# Substitutions in a minibinder against a Parcubacteria ATP-cone protein

A largely helical surface that mixes aromatic and small aliphatic side chains with lysine, arginine and glutamate poses a chemical problem: a binder has to cover nonpolar area while accommodating the charges around it. Here that surface belonged to an ATP-cone domain-containing protein from the Parcubacteria group, and the binder was a 66-residue miniprotein.

Target sequence, possibly a single domain: MATQVIKKDGSKQPFDAEKIKRAIQGAAQEAGLPEDKASQVATQVSSVVVAQADAQEEIATSEIQSMILAELDKVEPSVSAAWRAYEASKS

Starting binder: NHAGDTPEEAERRHRRYVRIIDRIIRYNRARGLTSAEIFDKYYDLVKGDPALLRTLIFGLKLADLN

In silico complex, binder last:
Amino acid sequence: MATQVIKKDGSKQPFDAEKIKRAIQGAAQEAGLPEDKASQVATQVSSVVVAQADAQEEIATSEIQSMILAELDKVEPSVSAAWRAYEASKS
Amino acid sequence: NHAGDTPEEAERRHRRYVRIIDRIIRYNRARGLTSAEIFDKYYDLVKGDPALLRTLIFGLKLADLN
């Protein structure tokens, strides 16, 4: 695993594709998708994001999140809307 | 059960749920609990409300990513 993730606190961790997939699946469930559709969306979107991240030595979590949301906007906009709503509500 | 809520009431409830879940996750992670441990600790409290359970699940997975 070559790509490093720069976390919000500034620390670095190895890129973990399973964390990406699980986060997307959680967002899909938050949006109300049934389990089989949520899994399909998570697999499809994570594959695209992983390929994009693999092109970089280091990547910030904010950039990963931007890539996830951009792909979700194309594949399943209700899920990206739910993710954005969650983030907005935290503040 | 939240039958009869207006869209505005449902949106306010969702925002409240996110704030509660975010606080729970931050508090317990500061005490060293993993996402699995937090889920186990709070599951019985939230399982009766599907919206709250979904929010807990998503919040934990997002915390692992960030």

All structures and effects came from computation, with interface scores standing in for experiments. Each step made one substitution in the reference, the best design up to that point. At the start, binder helix 3 supplied most of the interface, while helix 1 met target Y86, S89 and K90.

## Step 1: L62->R

L62->R was predicted to be very harmful. Binder L62, in helix 3, had rested against target W83 and Y86, and the arginine variant could not be placed reliably. A charged group was probably a poor replacement for leucine against these rings.

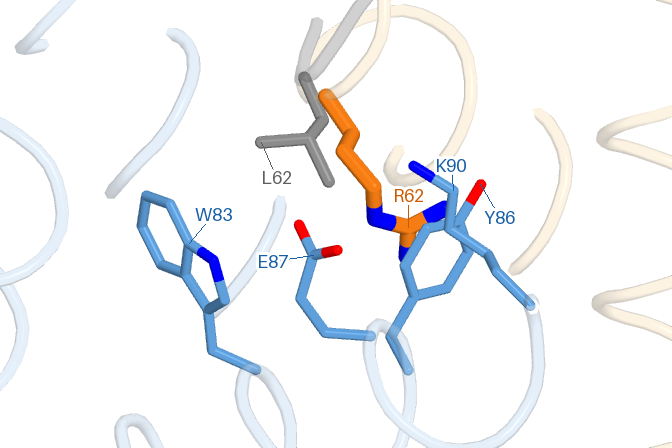
L62->R overlaid on the reference pose, with the old side chain gray, the new one orange, and target W83, Y86, E87 and K90 blue. Here and below, any dashes link polar atoms that lie close in one sampled model; the description keeps to bonds found in a majority of the models.

## Step 2: L62->K

With L62->K, predicted binding was far weaker. Again no dependable complex emerged. Lysine's methylene chain apparently could not reproduce leucine's packing on target W83 and Y86 while keeping its charge solvated.

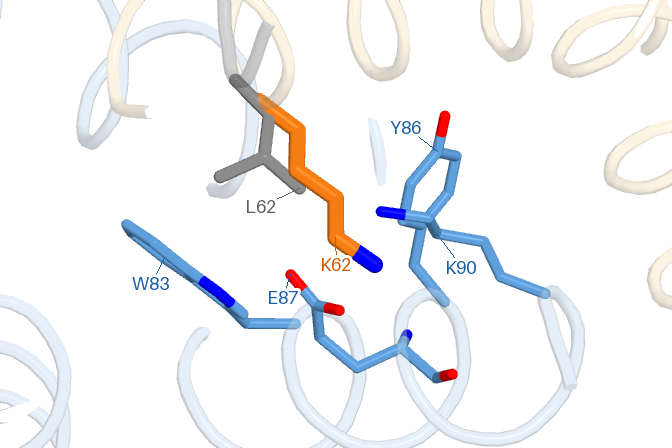
L62->K overlaid on the reference pose, beside target W83, Y86, E87 and K90.

## Step 3: R15->S

R15->S underperformed badly in silico. In binder helix 1, arginine's packing against target S89 gave way to a serine hydrogen bond, and binder T55 lost its contacts with target E30 and Y86. The long side chain may have helped seat the binder in a way that the hydrogen bond could not.

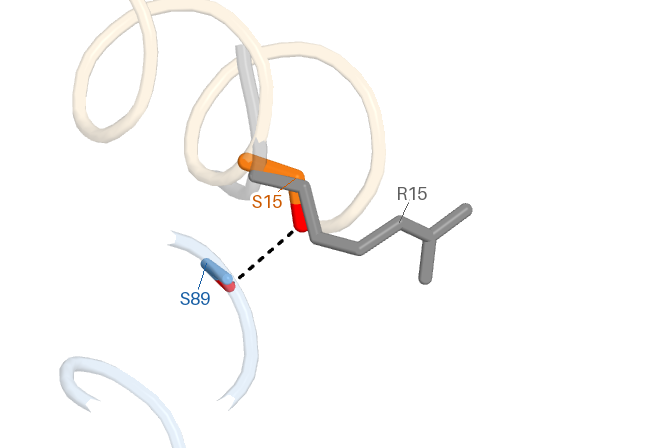
R15->S with target S89.

## Step 4: G59->I

G59->I was far inferior by the score. Binder G59, in helix 3, had only grazed target Y86. Isoleucine packed on that ring, and binder D22 gained a hydrogen bond to it. However, binder V18 came away from target S89 and K90, and binder T55 from target Y86, suggesting that the added bulk displaced existing packing.

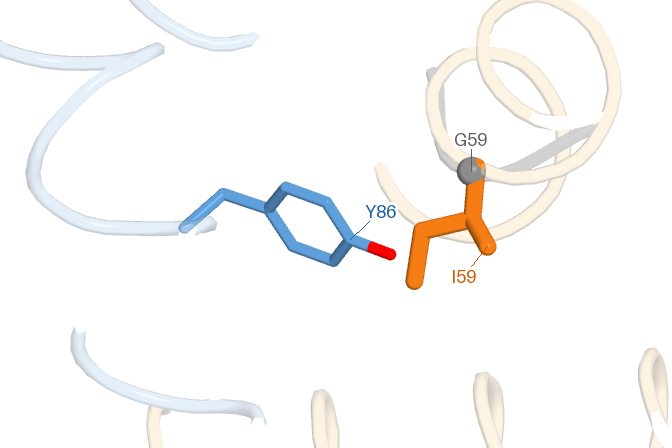
G59->I with target Y86.

## Step 5: T55->I

Predicted binding was much weaker after T55->I. Binder T55, in helix 3, had hydrogen-bonded to target E30 through both backbone and side chain, and leaned on target Y86. Isoleucine hardly engaged either, and a new backbone hydrogen bond from binder N66 to target K7 did not compensate. A branched, wholly nonpolar group seemed to fit poorly here.

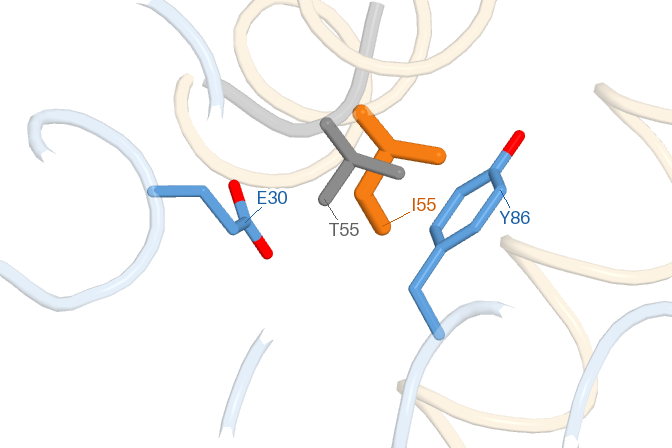
T55->I with target E30 and Y86.

## Step 6: L65->D

L65->D was predicted to do severe harm. Binder L65, at the end of helix 3, had nestled among target I20, A23 and W83, with its backbone hydrogen-bonded to target K7. The variant had no trustworthy binding mode, plausibly because burying a carboxylate among nonpolar groups is costly.

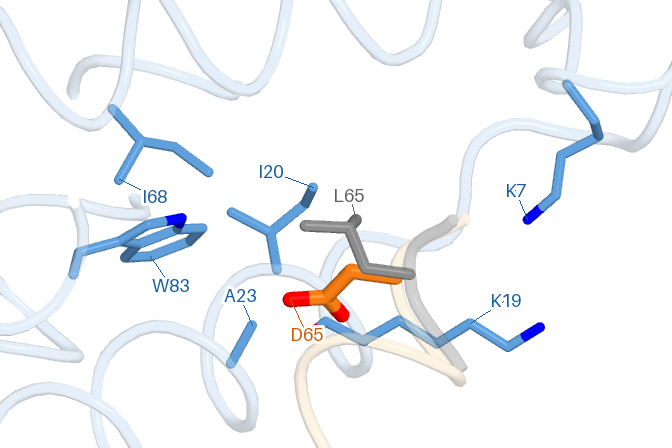
L65->D overlaid on the reference pose, among target K7, K19, I20, A23, I68 and W83.

## Step 7: N66->G

N66->G was predicted to be harmless but no improvement, and was not kept. The binder's terminal loop residue had lain against target K8, whereas glycine only brushed target K7, K8 and T61. The asparagine side chain therefore appeared to contribute little.

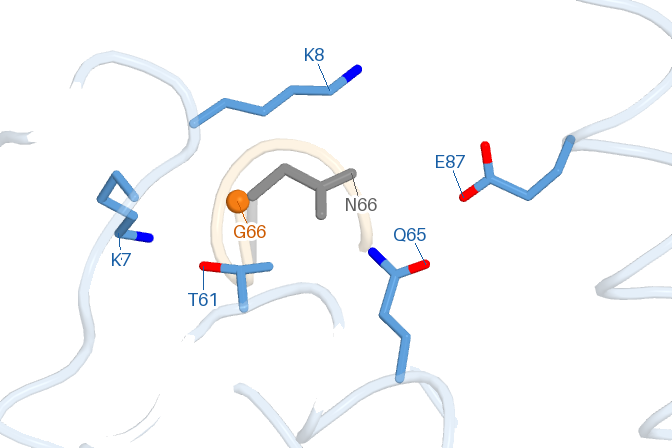
N66->G with target K7, K8, T61, Q65 and E87.

## Step 8: T55->V

T55->V underperformed the reference by a wide margin in silico. Valine made only glancing contact with target E30 and Y86, and binder R15 lost its packing on target S89. Valine has threonine's shape with a methyl replacing the hydroxyl, so it probably kept the steric cost of branching without the compensating hydrogen bond.

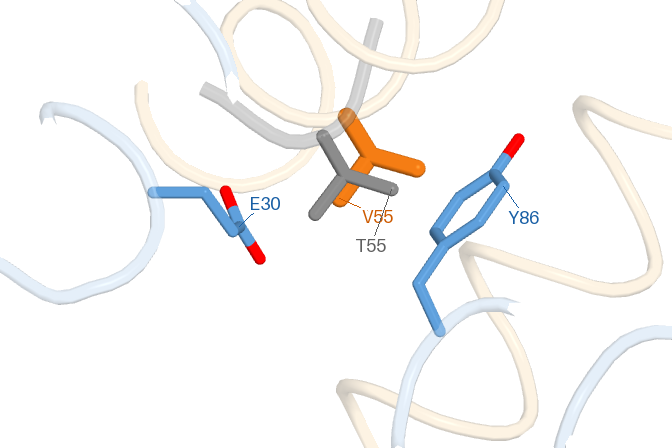
T55->V with target E30 and Y86.

## Step 9: F58->M

By the score, F58->M was markedly inferior. Binder F58, in helix 3, had spanned target G26, A27, E30, W83 and Y86, and methionine missed W83. Binder T55 also lost part of its hold on target E30 and Y86, while contacts shifted at binder L62 and N66. A flexible chain seemed unable to fill the space as the flat ring had.

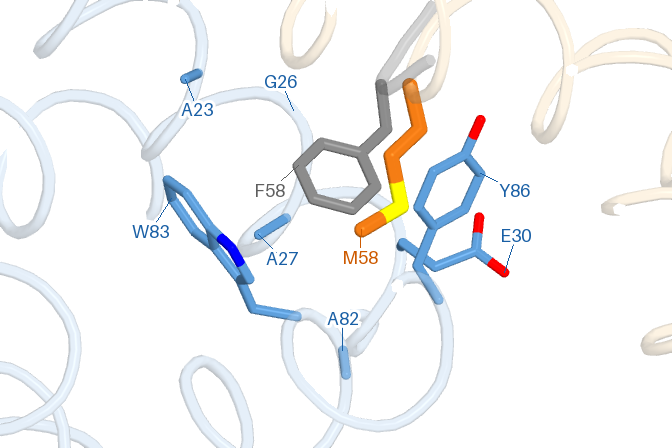
F58->M with target A23, G26, A27, E30, A82, W83 and Y86.

## Step 10: G59->W

G59->W made predicted binding far weaker. Where glycine had skimmed target Y86, tryptophan left the binder's placement uncertain. Together with the isoleucine result, this suggested that helix 3 passed too close to the tyrosine to admit a large side chain.

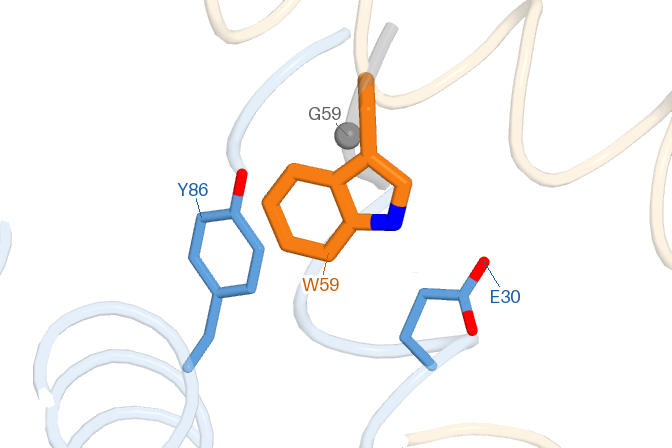
G59->W with target E30 and Y86.

## Step 11: T55->E

T55->E was about level with the reference by the score and was not carried forward. Glutamate gave up threonine's contacts and put a negative charge near target E30, while binder F58 lost its packing on target W83. The contacts did not explain this tolerance, though it implied that threonine's hydrogen bonds were dispensable.

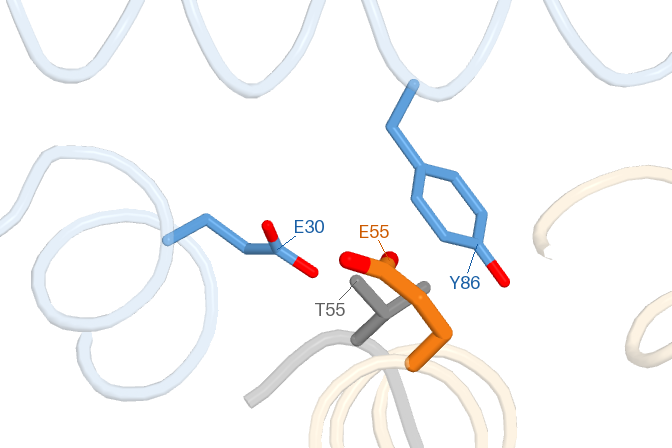
T55->E with target E30 and Y86.

## Step 12: L65->Q

L65->Q was predicted to be highly detrimental. No reliable arrangement was found once glutamine replaced the leucine facing target I20, A23 and W83. Since glutamine is neutral, this patch appeared to reject polar groups even without a charge.

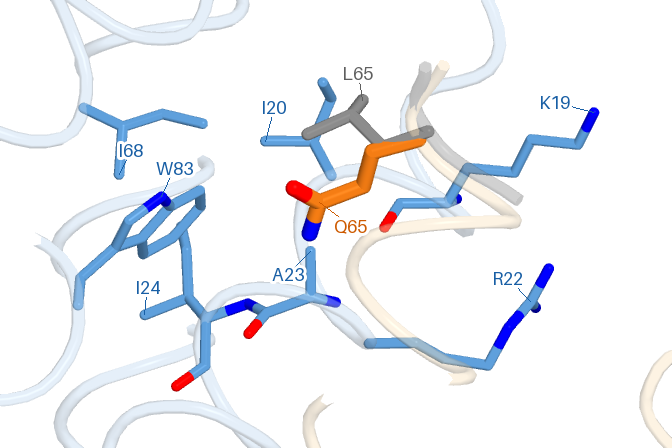
L65->Q overlaid on the reference pose, with target residues including I20, A23, I68 and W83.

## Step 13: F58->L

In silico, F58->L fell far short of the reference. Like methionine, leucine reached target G26, A27, E30 and Y86 but not W83. Binder T55 lost its hydrogen bonds to target E30, and binder L65 parted from target A23. Hydrophobicity alone seemed insufficient without the reach of a phenyl ring.

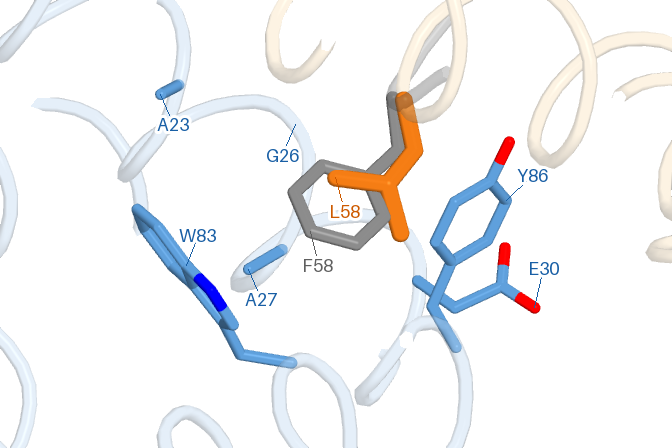
F58->L with target A23, G26, A27, E30, W83 and Y86.

## Step 14: F58->H

Predicted binding weakened sharply with F58->H. The modelled complex was too uncertain to assign contacts. Histidine is aromatic but smaller and more polar than phenylalanine, which likely suited the surface around target A27 and W83 poorly.

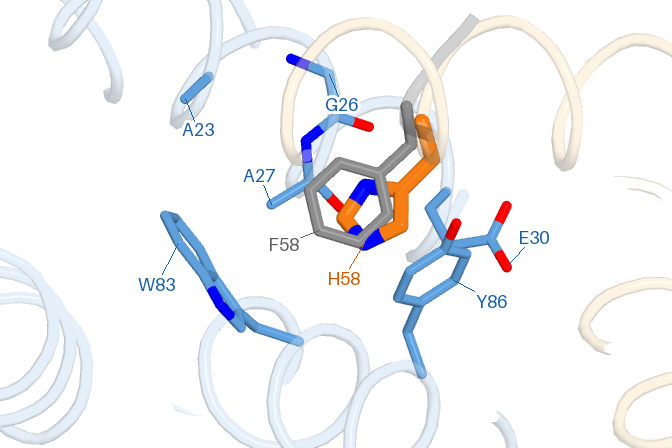
F58->H overlaid on the reference pose, with target A23, G26, A27, E30, W83 and Y86.

## Step 15: L65->R

L65->R was greatly inferior by the score. As with aspartate and glutamine, the binder found no convincing position. Acidic, neutral polar and basic replacements had now all fared badly, consistent with a need for hydrocarbon against target I20, A23 and W83.

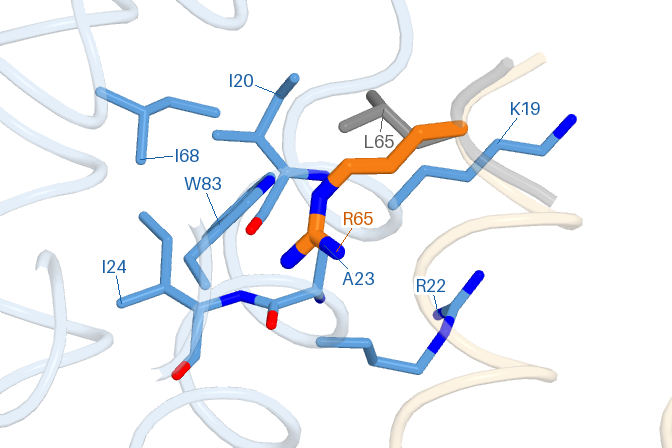
L65->R overlaid on the reference pose, with target residues including K19, I20, R22, A23 and W83.

## Step 16: T55->A

T55->A outperformed the starting design in silico and became the reference. Threonine's contacts with target E30 and Y86 were replaced by a backbone hydrogen bond to Y86. The gain came even though binder K61 now lay near the like charge of target R22.

The series suggested that shape close to the backbone mattered here. Isoleucine, valine and threonine all branch at the beta carbon, which is unfavorable in a helix, and only threonine could offset that with a hydroxyl. Glutamate avoided the branch but brought a repulsive charge. Small, helix-favoring alanine had neither drawback.

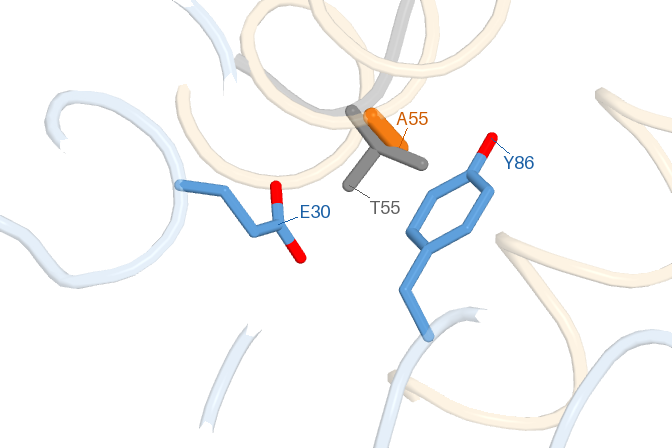
T55->A with target E30 and Y86.

## Step 17: H14->Y

H14->Y, made in the design carrying A55, was predicted to be very harmful. Binder H14 had reached from helix 1 to hydrogen-bond with target E30, and the tyrosine variant yielded no credible complex. The longer side chain may have been unable to keep that bond without crowding its neighbors.

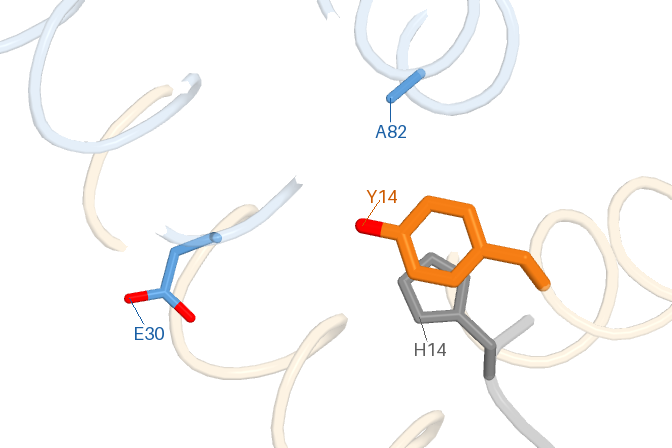
H14->Y with target E30 and A82.

## Step 18: K61->A

Predicted binding was stronger with K61->A, which joined T55->A in the reference. Binder K61, in helix 3, had packed against target R22 and A23 while holding its positive charge near the arginine. Alanine kept the packing without the charge. Binder D64 gained a salt bridge to target R22 and contact with target K19, and target A23 now met binder F58 instead of binder L65. Removing the lysine probably relieved repulsion and freed the arginine to pair with the aspartate.

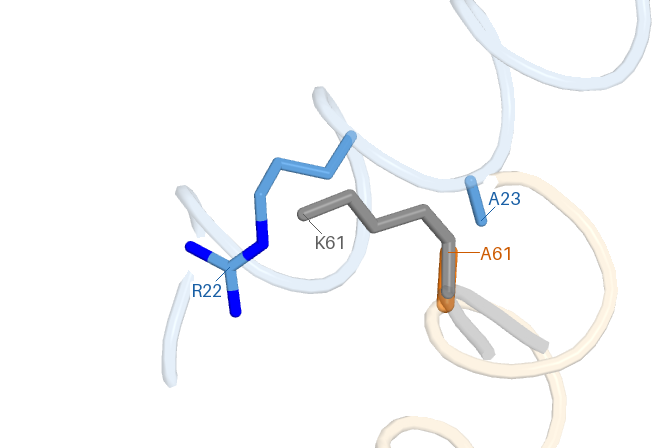
K61->A with target R22 and A23.

## Step 19: F58->W

F58->W underperformed heavily in silico and was not kept. Tryptophan retained all of phenylalanine's packing partners and added a hydrogen bond to the backbone of target A23. Binder R54 traded packing on target E30 for a salt bridge, but binder A55 lost its backbone hydrogen bonds to target E30 and Y86. The larger ring may have pushed that turn of the helix out of place.

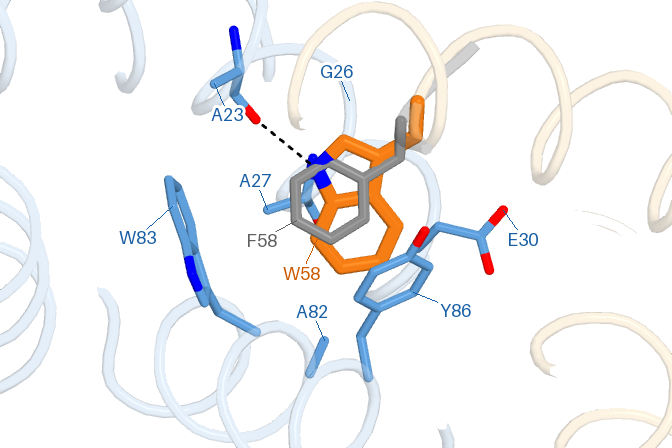
F58->W with target A23, G26, A27, E30, A82, W83 and Y86.

## Final design: T55->A/K61->A

The best variant of the series carried T55->A/K61->A. It was far superior to the start by the score, and its interface was predicted with confidence.

Final binder: NHAGDTPEEAERRHRRYVRIIDRIIRYNRARGLTSAEIFDKYYDLVKGDPALLRALIFGLALADLN

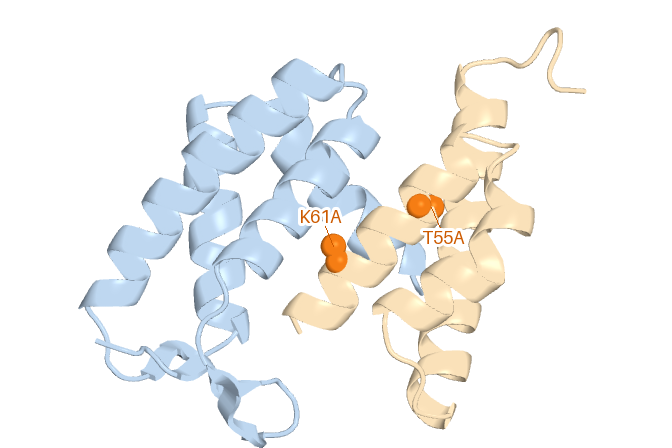
The whole final complex, with the target pale blue, the binder pale orange and the side chains of T55->A/K61->A as orange spheres.

## What this target wants from a binder

The predictions favored a nonpolar face on binder helix 3, built from F58, L62 and L65 and laid against target I20, A23, W83 and Y86. At binder position 58, phenylalanine was preferred to aliphatic chains and to both a smaller and a larger ring. Leucine was preferred to basic residues at 62 and to every polar residue tried at 65.

Around that core, they favored small binder residues: alanine at 55, glycine at 59 beside target Y86, and alanine at 61, with binder D64 available to pair with target R22. In binder helix 1, H14 facing target E30 and R15 facing target S89 were best retained, although each was tested with only one alternative. Binder N66 tolerated glycine.

The predictions argued against charge or polarity in the core, bulk at binder position 59, nonpolar beta-branched residues at 55, and a positive charge beside target R22. They also gave no reward for a new contact that came at the expense of the surrounding fit.